Nanobody replacements against a Starkeya novella DUF1127 protein

An arginine on one of the target's helices gave this site its most distinctive feature, a long, positively charged side chain able to form salt bridges, donate hydrogen bonds and lie against nonpolar groups. The target was the DUF1127 domain-containing protein from Starkeya novella, and the binder was a 113-residue nanobody. Every complex described here was modelled, so the structures and binding outcomes were predictions, not measurements.

Target sequence: MHTPTTIPPLTPRPAPAAERATERRRVDRENATRLARTYDERLQVMAKDVEHILARQDSVTPDDLATLGWTSAEIVEMSPEALNIVRARATRHAH

Starting nanobody: QVQLQESGGGLVQPGGSLRLSCAASGTSSNLMELGWYRQAPGKERELVASIDFTGKTDYAESVEGRFTISRDNVKNTLYLQMNSLKPEDTAMYYCRDLVSLSWGQGTQVTVSS

In silico complex, binder last:
């Protein structure tokens, strides 16, 4: 379990170095949260793109996604999770 | 429309080997993820092995080390090499497109002395 050493609780304000370290940790946590949220949003877009392709044809290939603008790196990195999303939705709506 | 057709099943003695094939037609040659399932009498279909377009594989614990999934993107064909077969491997084996969730028609594998 990682805990910050301390966050100065009160006034007067702590020494500048301690305040800078506390602020850096807060910013780092906020950035990590934002990146995770952005990734989830991109996953949902890719899953939707797969669903749209399946509405037009009965198969999906990496080239189909590339045609929609996804890079090879994005397809390799993201498609396993995006496909899980698609399959989970299809299973819930079977029947 | 995409069609999946399995072949290569048969009767084999314990310890023997078989190679199953699944020909995919009606589609481009690089489906994103394919898998082999099996269903023994009175049991649910279970995933045996999967392979994606990058070549990454995954295996059920019961077959790991004995079965090998592979694909030939030129022939648009999925394979399952089954070695060291056991009576417990007796089942109908199905190919599946793991994105569209389409099934093949199945090929019977019977392992019996």
């Amino acid at each position: 379990m990682h805990t910050p050493t301390t966050i100065p609780p009160l006034t007067p304000r702590p020494a500048p170095a301690a305040e800078r370290a506390t602020e850096r940790r807060r910013v780092d946590r906020e950035n990590a949260t934002r990146l995770a949220r952005t990734y989830d949003e991109r996953l949902q877009v890719m899953a939707k793109d797969v669903e749209h392709i399946l509405a037009r044809q009965d198969s999906v290939t990496p080239d189909d996604l590339a045609t929609l603008g996804w890079t090879s790196a994005e397809i390799v990195e993201m498609s396993p999770e995006a496909l899980n999303i698609v399959r989970a939705r299809a299973t819930r709506h079977a029947h | 429309q995409v069609q999946l057709q399995e072949s290569g099943g048969g009767l084999v003695q314990p310890g023997g080997s078989l190679r199953l094939s699944c020909a995919a037609s009606g589609t481009s040659s690089n489906l994103m993820e394919l898998g082999w399932y099996r269903q023994a009498p009175g049991k649910e279909r279970e995933l045996v092995a999967s392979i994606d377009f990058t070549g990454k594989t995954d295996y059920a614990e019961s077959v790991e080390g004995r079965f090998t999934i592979s694909r030939d993107n030129v022939k648009n064909t999925l394979y399952l090499q089954m070695n060291s077969l056991k009576p417990e491997d007796t089942a109908m084996y199905y190919c599946r497109d793991l994105v569209s969730l389409s099934w093949g028609q199945g090929t019977q594998v019977t392992v019996s002395s």

Numbering ran sequentially along each chain, with no antibody scheme. In the starting model, that arginine, target Arg87, met binder Glu33 through a salt bridge and also contacted binder Leu98 and Leu101. The nanobody's N-terminus lay against target Asp58, and all three CDR loops reached the site. In each round a script made one replacement in the baseline, meaning the best design up to that point.

Round 1. Owing to Leu98→Tyr in CDR3, the complex was predicted to weaken sharply. Leu98 had hydrogen-bonded through its backbone to target Arg87, whereas the tyrosine variant could not be placed on the target with confidence. Tyrosine has the same backbone, so its bulky ring was the likelier problem, though there was no reliable structure to confirm that. Leu98 stayed.

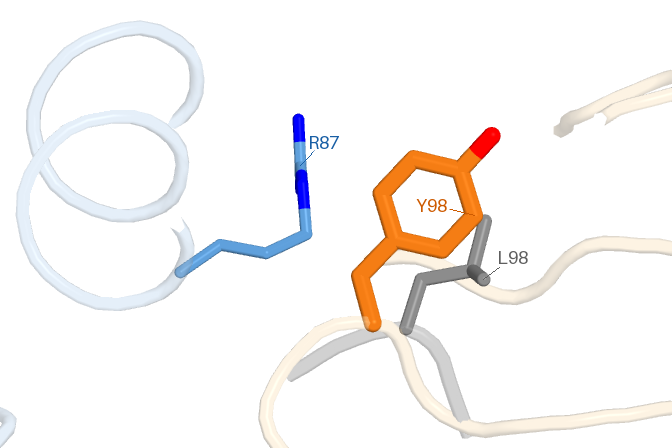
Binder Leu98→Tyr beside target Arg87, with the old side chain in gray, the new one in orange and the target residue in blue. These views use one predicted model apiece and draw its polar contacts as dashes; the text goes by what most predictions agree on, which may be fewer bonds.

Round 2. Versus the baseline, Leu98→Asn was predicted to bind about equally well. Asparagine preserved the backbone hydrogen bond to target Arg87. Since a polar residue of similar size could stand in for leucine and tyrosine could not, this position seemed to care more about bulk than hydrophobicity. With nothing gained, the replacement was not kept.

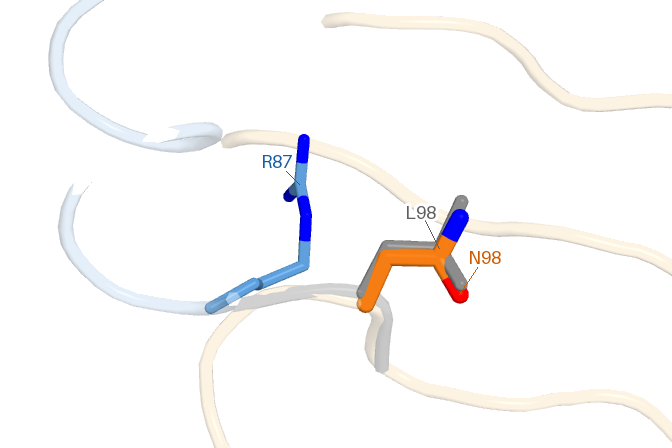
Binder Leu98→Asn beside target Arg87.

Round 3. Following Met32→Thr in CDR1, the complex showed severely impaired predicted binding. Methionine had rested against target Val60, Thr61, Pro62 and Leu65, a mostly nonpolar patch where a loop runs into a helix. Threonine gave no trustworthy binding arrangement. Being short, branched and partly polar, it probably could not cover that patch, and the baseline stood.

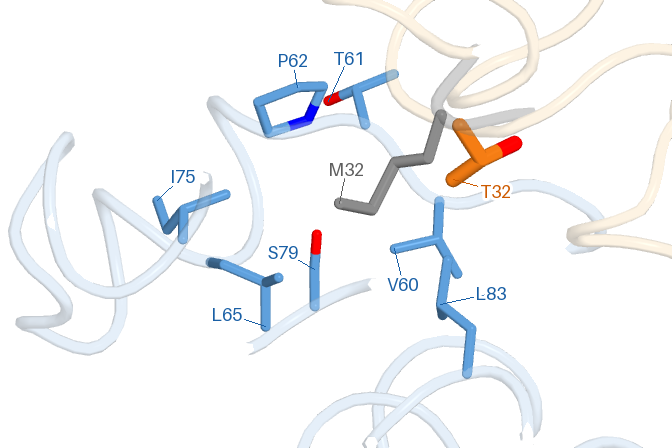
Binder Met32→Thr laid onto the baseline's pose, with target Val60, Thr61, Pro62, Leu65, Ile75, Ser79 and Leu83.

Round 4. With Phe53→Met in CDR2, the modelled complex became far weaker. The phenyl ring had sat against target Pro62, Ile75 and Val76, and without it the nanobody's placement was uncertain. Methionine is also hydrophobic, which suggested that this surface needed the breadth and rigidity of a ring. Phe53 was retained.

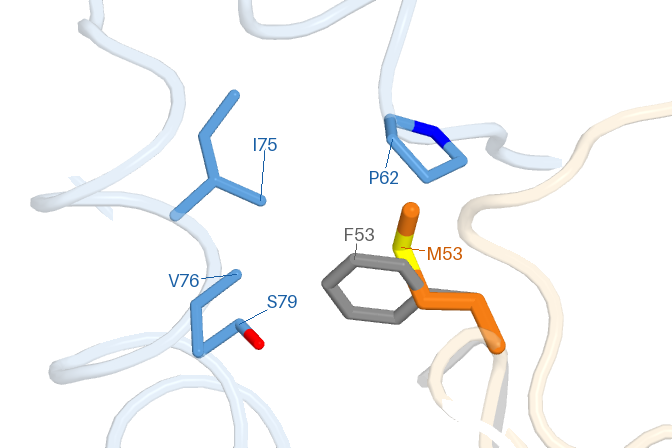
Binder Phe53→Met laid onto the baseline's pose, with target Pro62, Ile75, Val76 and Ser79.

Round 5. Compared with the baseline, Met32→Phe was predicted to bind better. Phenylalanine held on to target Val60, Thr61, Pro62 and Leu65 and also reached Ile75, Ser79 and Leu83. Binder Val2 lost both its backbone hydrogen bond and its packing with target Asp58, but the ring's wider nonpolar coverage apparently outweighed that. Phe32 was carried forward in the new baseline.

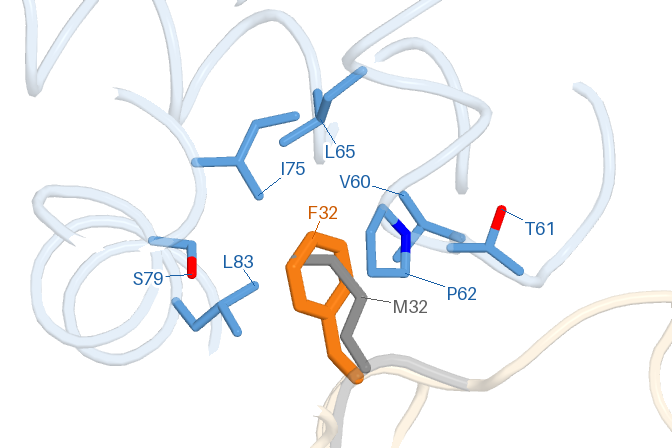
Binder Met32→Phe among target Val60, Thr61, Pro62, Leu65, Ile75, Ser79 and Leu83.

Round 6. Following Asp52→Phe in CDR2, the complex showed improved predicted binding. The aspartate had made no consistent contact with the target, while phenylalanine lay against target Ser79, Pro80 and Leu83. Proline and leucine both offer good surfaces for an aromatic ring, so the gain plausibly came from covering more of this helix. Phe52 joined Phe32 in the baseline.

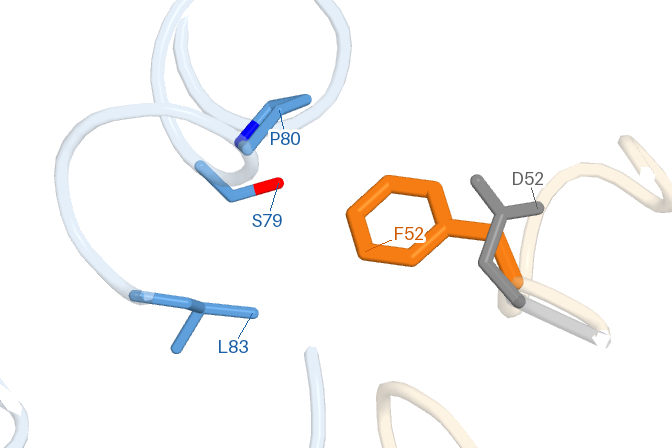
Binder Asp52→Phe with target Ser79, Pro80 and Leu83.

Round 7. Owing to Phe32→Leu, the modelled complex weakened greatly. Leucine still touched target Val60, Thr61, Pro62 and Leu83 but no longer reached Leu65, Ile75 or Ser79. Its backbone gained a hydrogen bond with that of target Val60, binder Val2 recovered its bond to target Asp58, and binder Leu31 met target Ser59. Those additions did not compensate, perhaps because the shorter, forked side chain left the patch underfilled. Phe32 stayed.

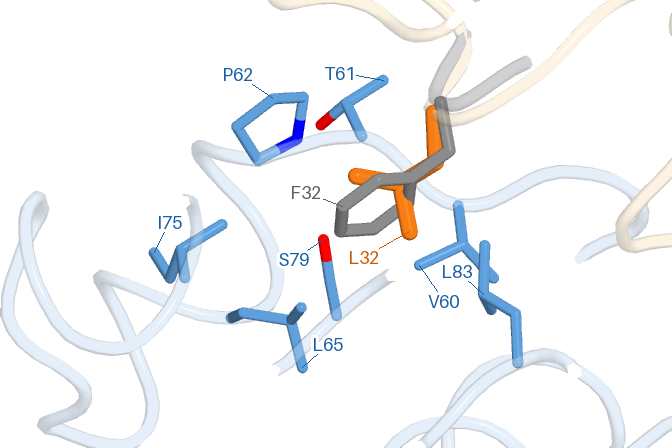
Binder Phe32→Leu among target Val60, Thr61, Pro62, Leu65, Ile75, Ser79 and Leu83.

Round 8. Versus the baseline, Thr54→Pro in CDR2 was predicted to bind far worse. Both residues leaned on target Val76, and the only contact lost was elsewhere, between binder Leu101 and target Arg87. That hardly explained so large a drop. Proline restricts the backbone and lacks an amide hydrogen, so it may have strained the loop carrying binder Phe52 and Phe53. It was discarded.

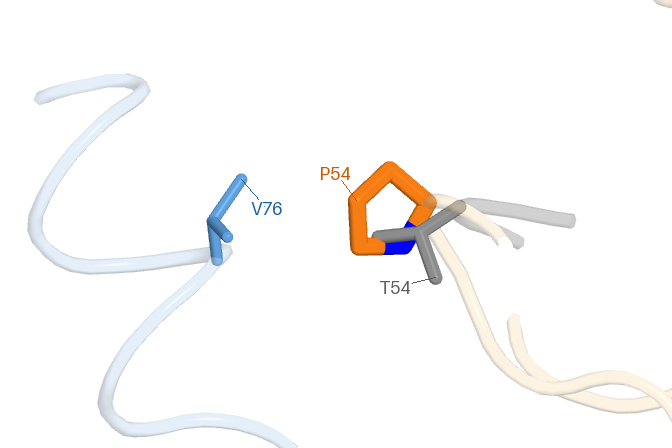
Binder Thr54→Pro beside target Val76.

Round 9. After Phe32→Trp, predicted binding was heavily impaired. Phenylalanine had fitted between the target's Val60 to Leu65 stretch and its Ile75, Ser79 and Leu83, but the tryptophan variant yielded no dependable model of the complex. The larger double ring probably exceeded the room available, so aromatic character alone was not enough. The baseline was unchanged.

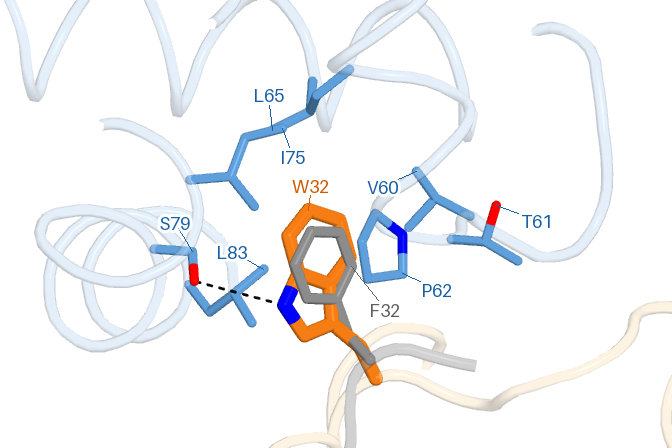
Binder Phe32→Trp with target Val60, Thr61, Pro62, Leu65, Ile75, Ser79 and Leu83.

Round 10. With Phe53→Tyr, the complex was expected to hold about as well as before. Tyrosine remained against target Pro62 and Ile75 and traded the packing on Val76 for a hydrogen bond to that residue's backbone. Set beside the methionine result, this pointed to the shared ring as the useful feature, with the hydroxyl bringing no net benefit. Phe53 remained.

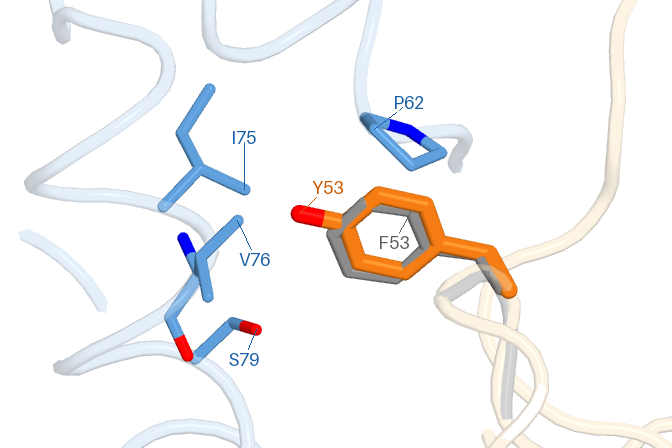
Binder Phe53→Tyr with target Pro62, Ile75, Val76 and Ser79.

Round 11. Against the baseline, Ser100→Thr in CDR3 was predicted to bind worse. Serine had only grazed target Leu54 and Asp58, and threonine did the same while also brushing Ser59. Such faint contacts did not account for the loss. The extra methyl group might have crowded the loop or altered its preferred shape, and serine was kept.

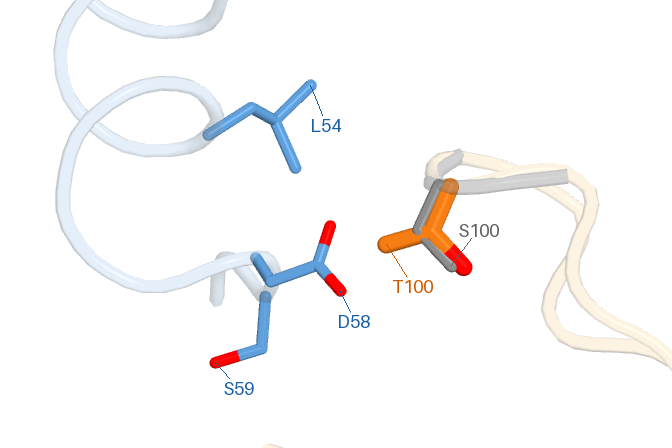
Binder Ser100→Thr near target Leu54, Asp58 and Ser59.

Round 12. Following Asn30→Gly in CDR1, the complex showed essentially unchanged predicted binding. Either residue made only glancing contact with target Thr61 and Pro62. Removing the whole side chain at no clear cost suggested that it had contributed little to the interface. The baseline kept Asn30.

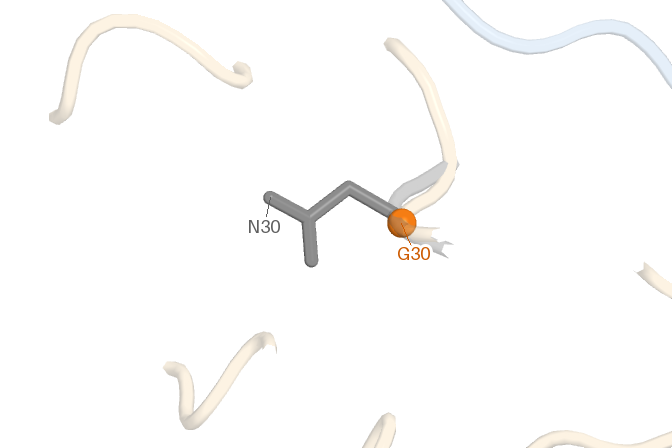
Binder Asn30→Gly, with no target residue close enough to be drawn.

Round 13. Owing to Val99→Phe in CDR3, the computed complex became much weaker. Valine had nestled against target Val60 and Leu83, and phenylalanine added Leu54, Val86 and Arg87. Its neighbors changed too: binder Leu98 now pressed against target Leu83 and Arg87 but lost its backbone hydrogen bond to the arginine, and binder Leu101 lost its contact with that same residue. The ring seemed to have gained surface by disturbing the arrangement around target Arg87. Val99 stayed.

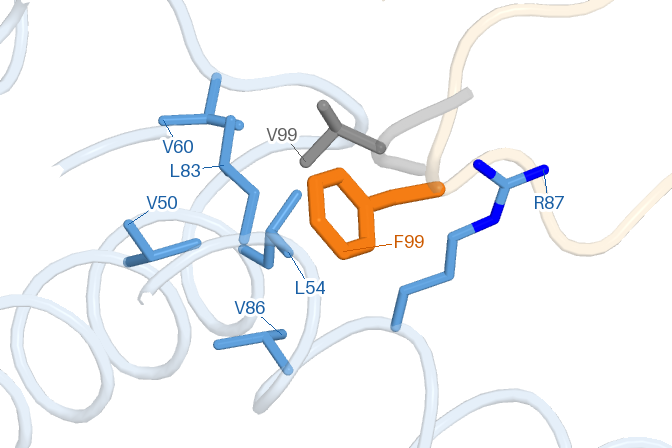
Binder Val99→Phe among target Val50, Leu54, Val60, Leu83, Val86 and Arg87.

Round 14. Versus the baseline, Phe52→Val was predicted to bind worse. The ring's contacts with target Ser79, Pro80 and Leu83 disappeared, and valine formed no lasting ones of its own, presumably because it was too short to reach the helix. Binder Glu33 picked up a contact with target Leu83 without making up the difference. Phe52 was retained.

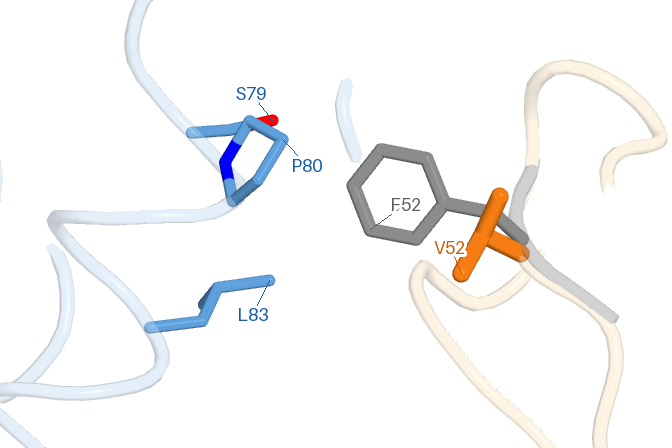
Binder Phe52→Val with target Ser79, Pro80 and Leu83.

Round 15. Following Phe32→Arg, predicted binding fell steeply. Phenylalanine had been surrounded by largely nonpolar target residues, including Val60, Leu65, Ile75 and Leu83, and with arginine no convincing bound orientation emerged. Burying a charge there was probably too costly, even with target Asp63 and Asp64 close by. The replacement was dropped.

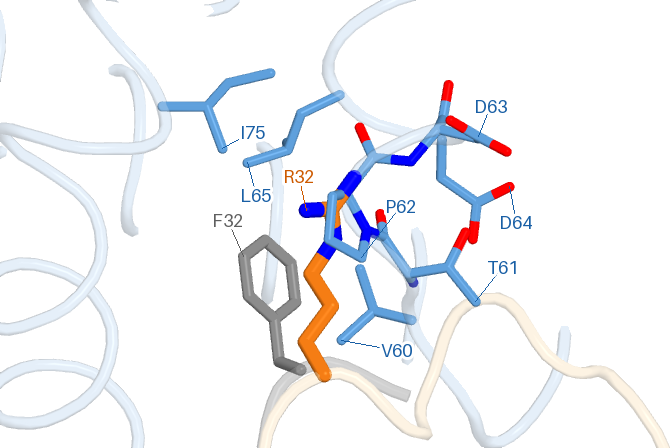
Binder Phe32→Arg laid onto the baseline's pose, with target Val60, Thr61, Pro62, Asp63, Asp64, Leu65 and Ile75.

Round 16. As a result of Phe52→Leu, the modelled complex weakened drastically. Leucine kept target Pro80 but lost Ser79 and Leu83, while binder Ser29 came against target Thr61. This again suggested that a flat ring covered the helix better than an aliphatic group. The contacts did not explain why leucine suffered a larger drop than valine, which touched even less. Phe52 stayed.

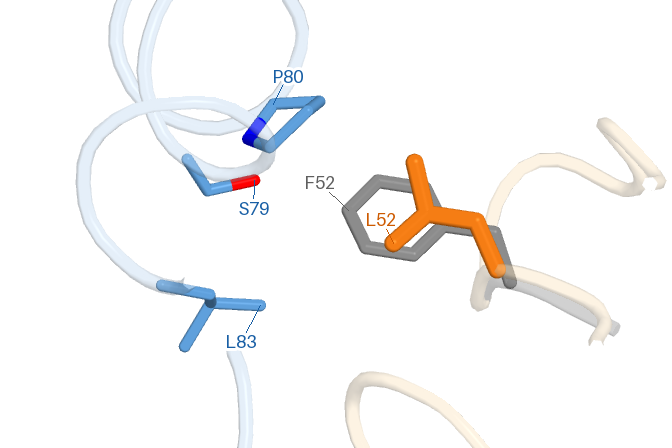
Binder Phe52→Leu with target Ser79, Pro80 and Leu83.

Round 17. Compared with the baseline, Phe32→Met was predicted to bind about equally well. Methionine gave up target Ile75, Ser79 and Leu83 but kept Val60, Thr61, Pro62 and, unlike leucine, Leu65. It added a backbone hydrogen bond with target Val60, and binder Val2 regained its bond and packing with target Asp58. Phenylalanine's advantage in round 5 was thus no longer evident, possibly because binder Phe52 now also covered target Ser79 and Leu83. The baseline kept Phe32.

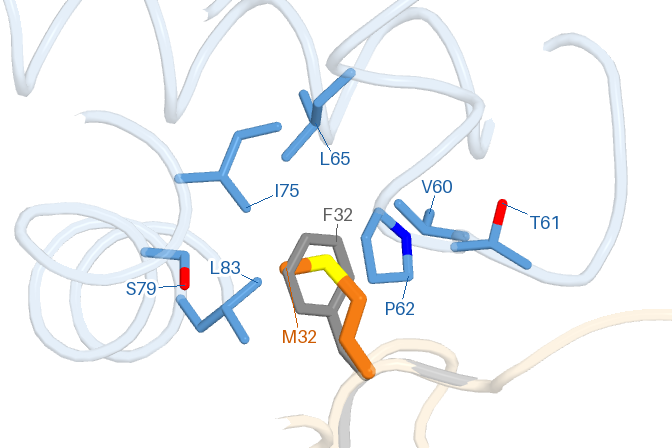
Binder Phe32→Met among target Val60, Thr61, Pro62, Leu65, Ile75, Ser79 and Leu83.

The best design overall was the baseline set in round 6, carrying Met32→Phe and Asp52→Phe. It was predicted to bind far better than the starting nanobody, although confidence in its modelled interface was only moderate.

Final nanobody: QVQLQESGGGLVQPGGSLRLSCAASGTSSNLFELGWYRQAPGKERELVASIFFTGKTDYAESVEGRFTISRDNVKNTLYLQMNSLKPEDTAMYYCRDLVSLSWGQGTQVTVSS

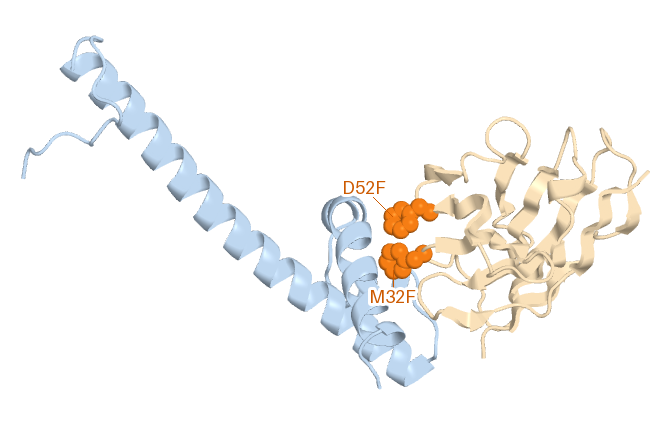
The whole final complex, with the target in pale blue, the binder in pale orange and the side chains that differ from the start as orange spheres.

Taken together, the predictions favored well-fitted hydrophobic side chains at binder positions 32, 52 and 53. Position 32, facing target Val60, Pro62 and Leu65, suited phenylalanine or methionine, which were about level once Phe52 was present. Position 52 did best with phenylalanine over target Ser79, Pro80 and Leu83. Position 53 wanted a ring, either phenylalanine or tyrosine, against target Pro62, Ile75 and Val76.

The favored models also held target Arg87 with a salt bridge from binder Glu33, a backbone hydrogen bond from leucine or asparagine at binder position 98, and packing from binder Leu101, although positions 33 and 101 were never varied. Beside them, the binder's compact Val99 covered target Val60 and Leu83. On the binder, the predictions argued against shorter branched, oversized or positively charged residues at 32, aliphatic substitutes for the rings at 52 and 53, proline at 54, and extra bulk at 98 to 100, even where that bulk touched more of the target.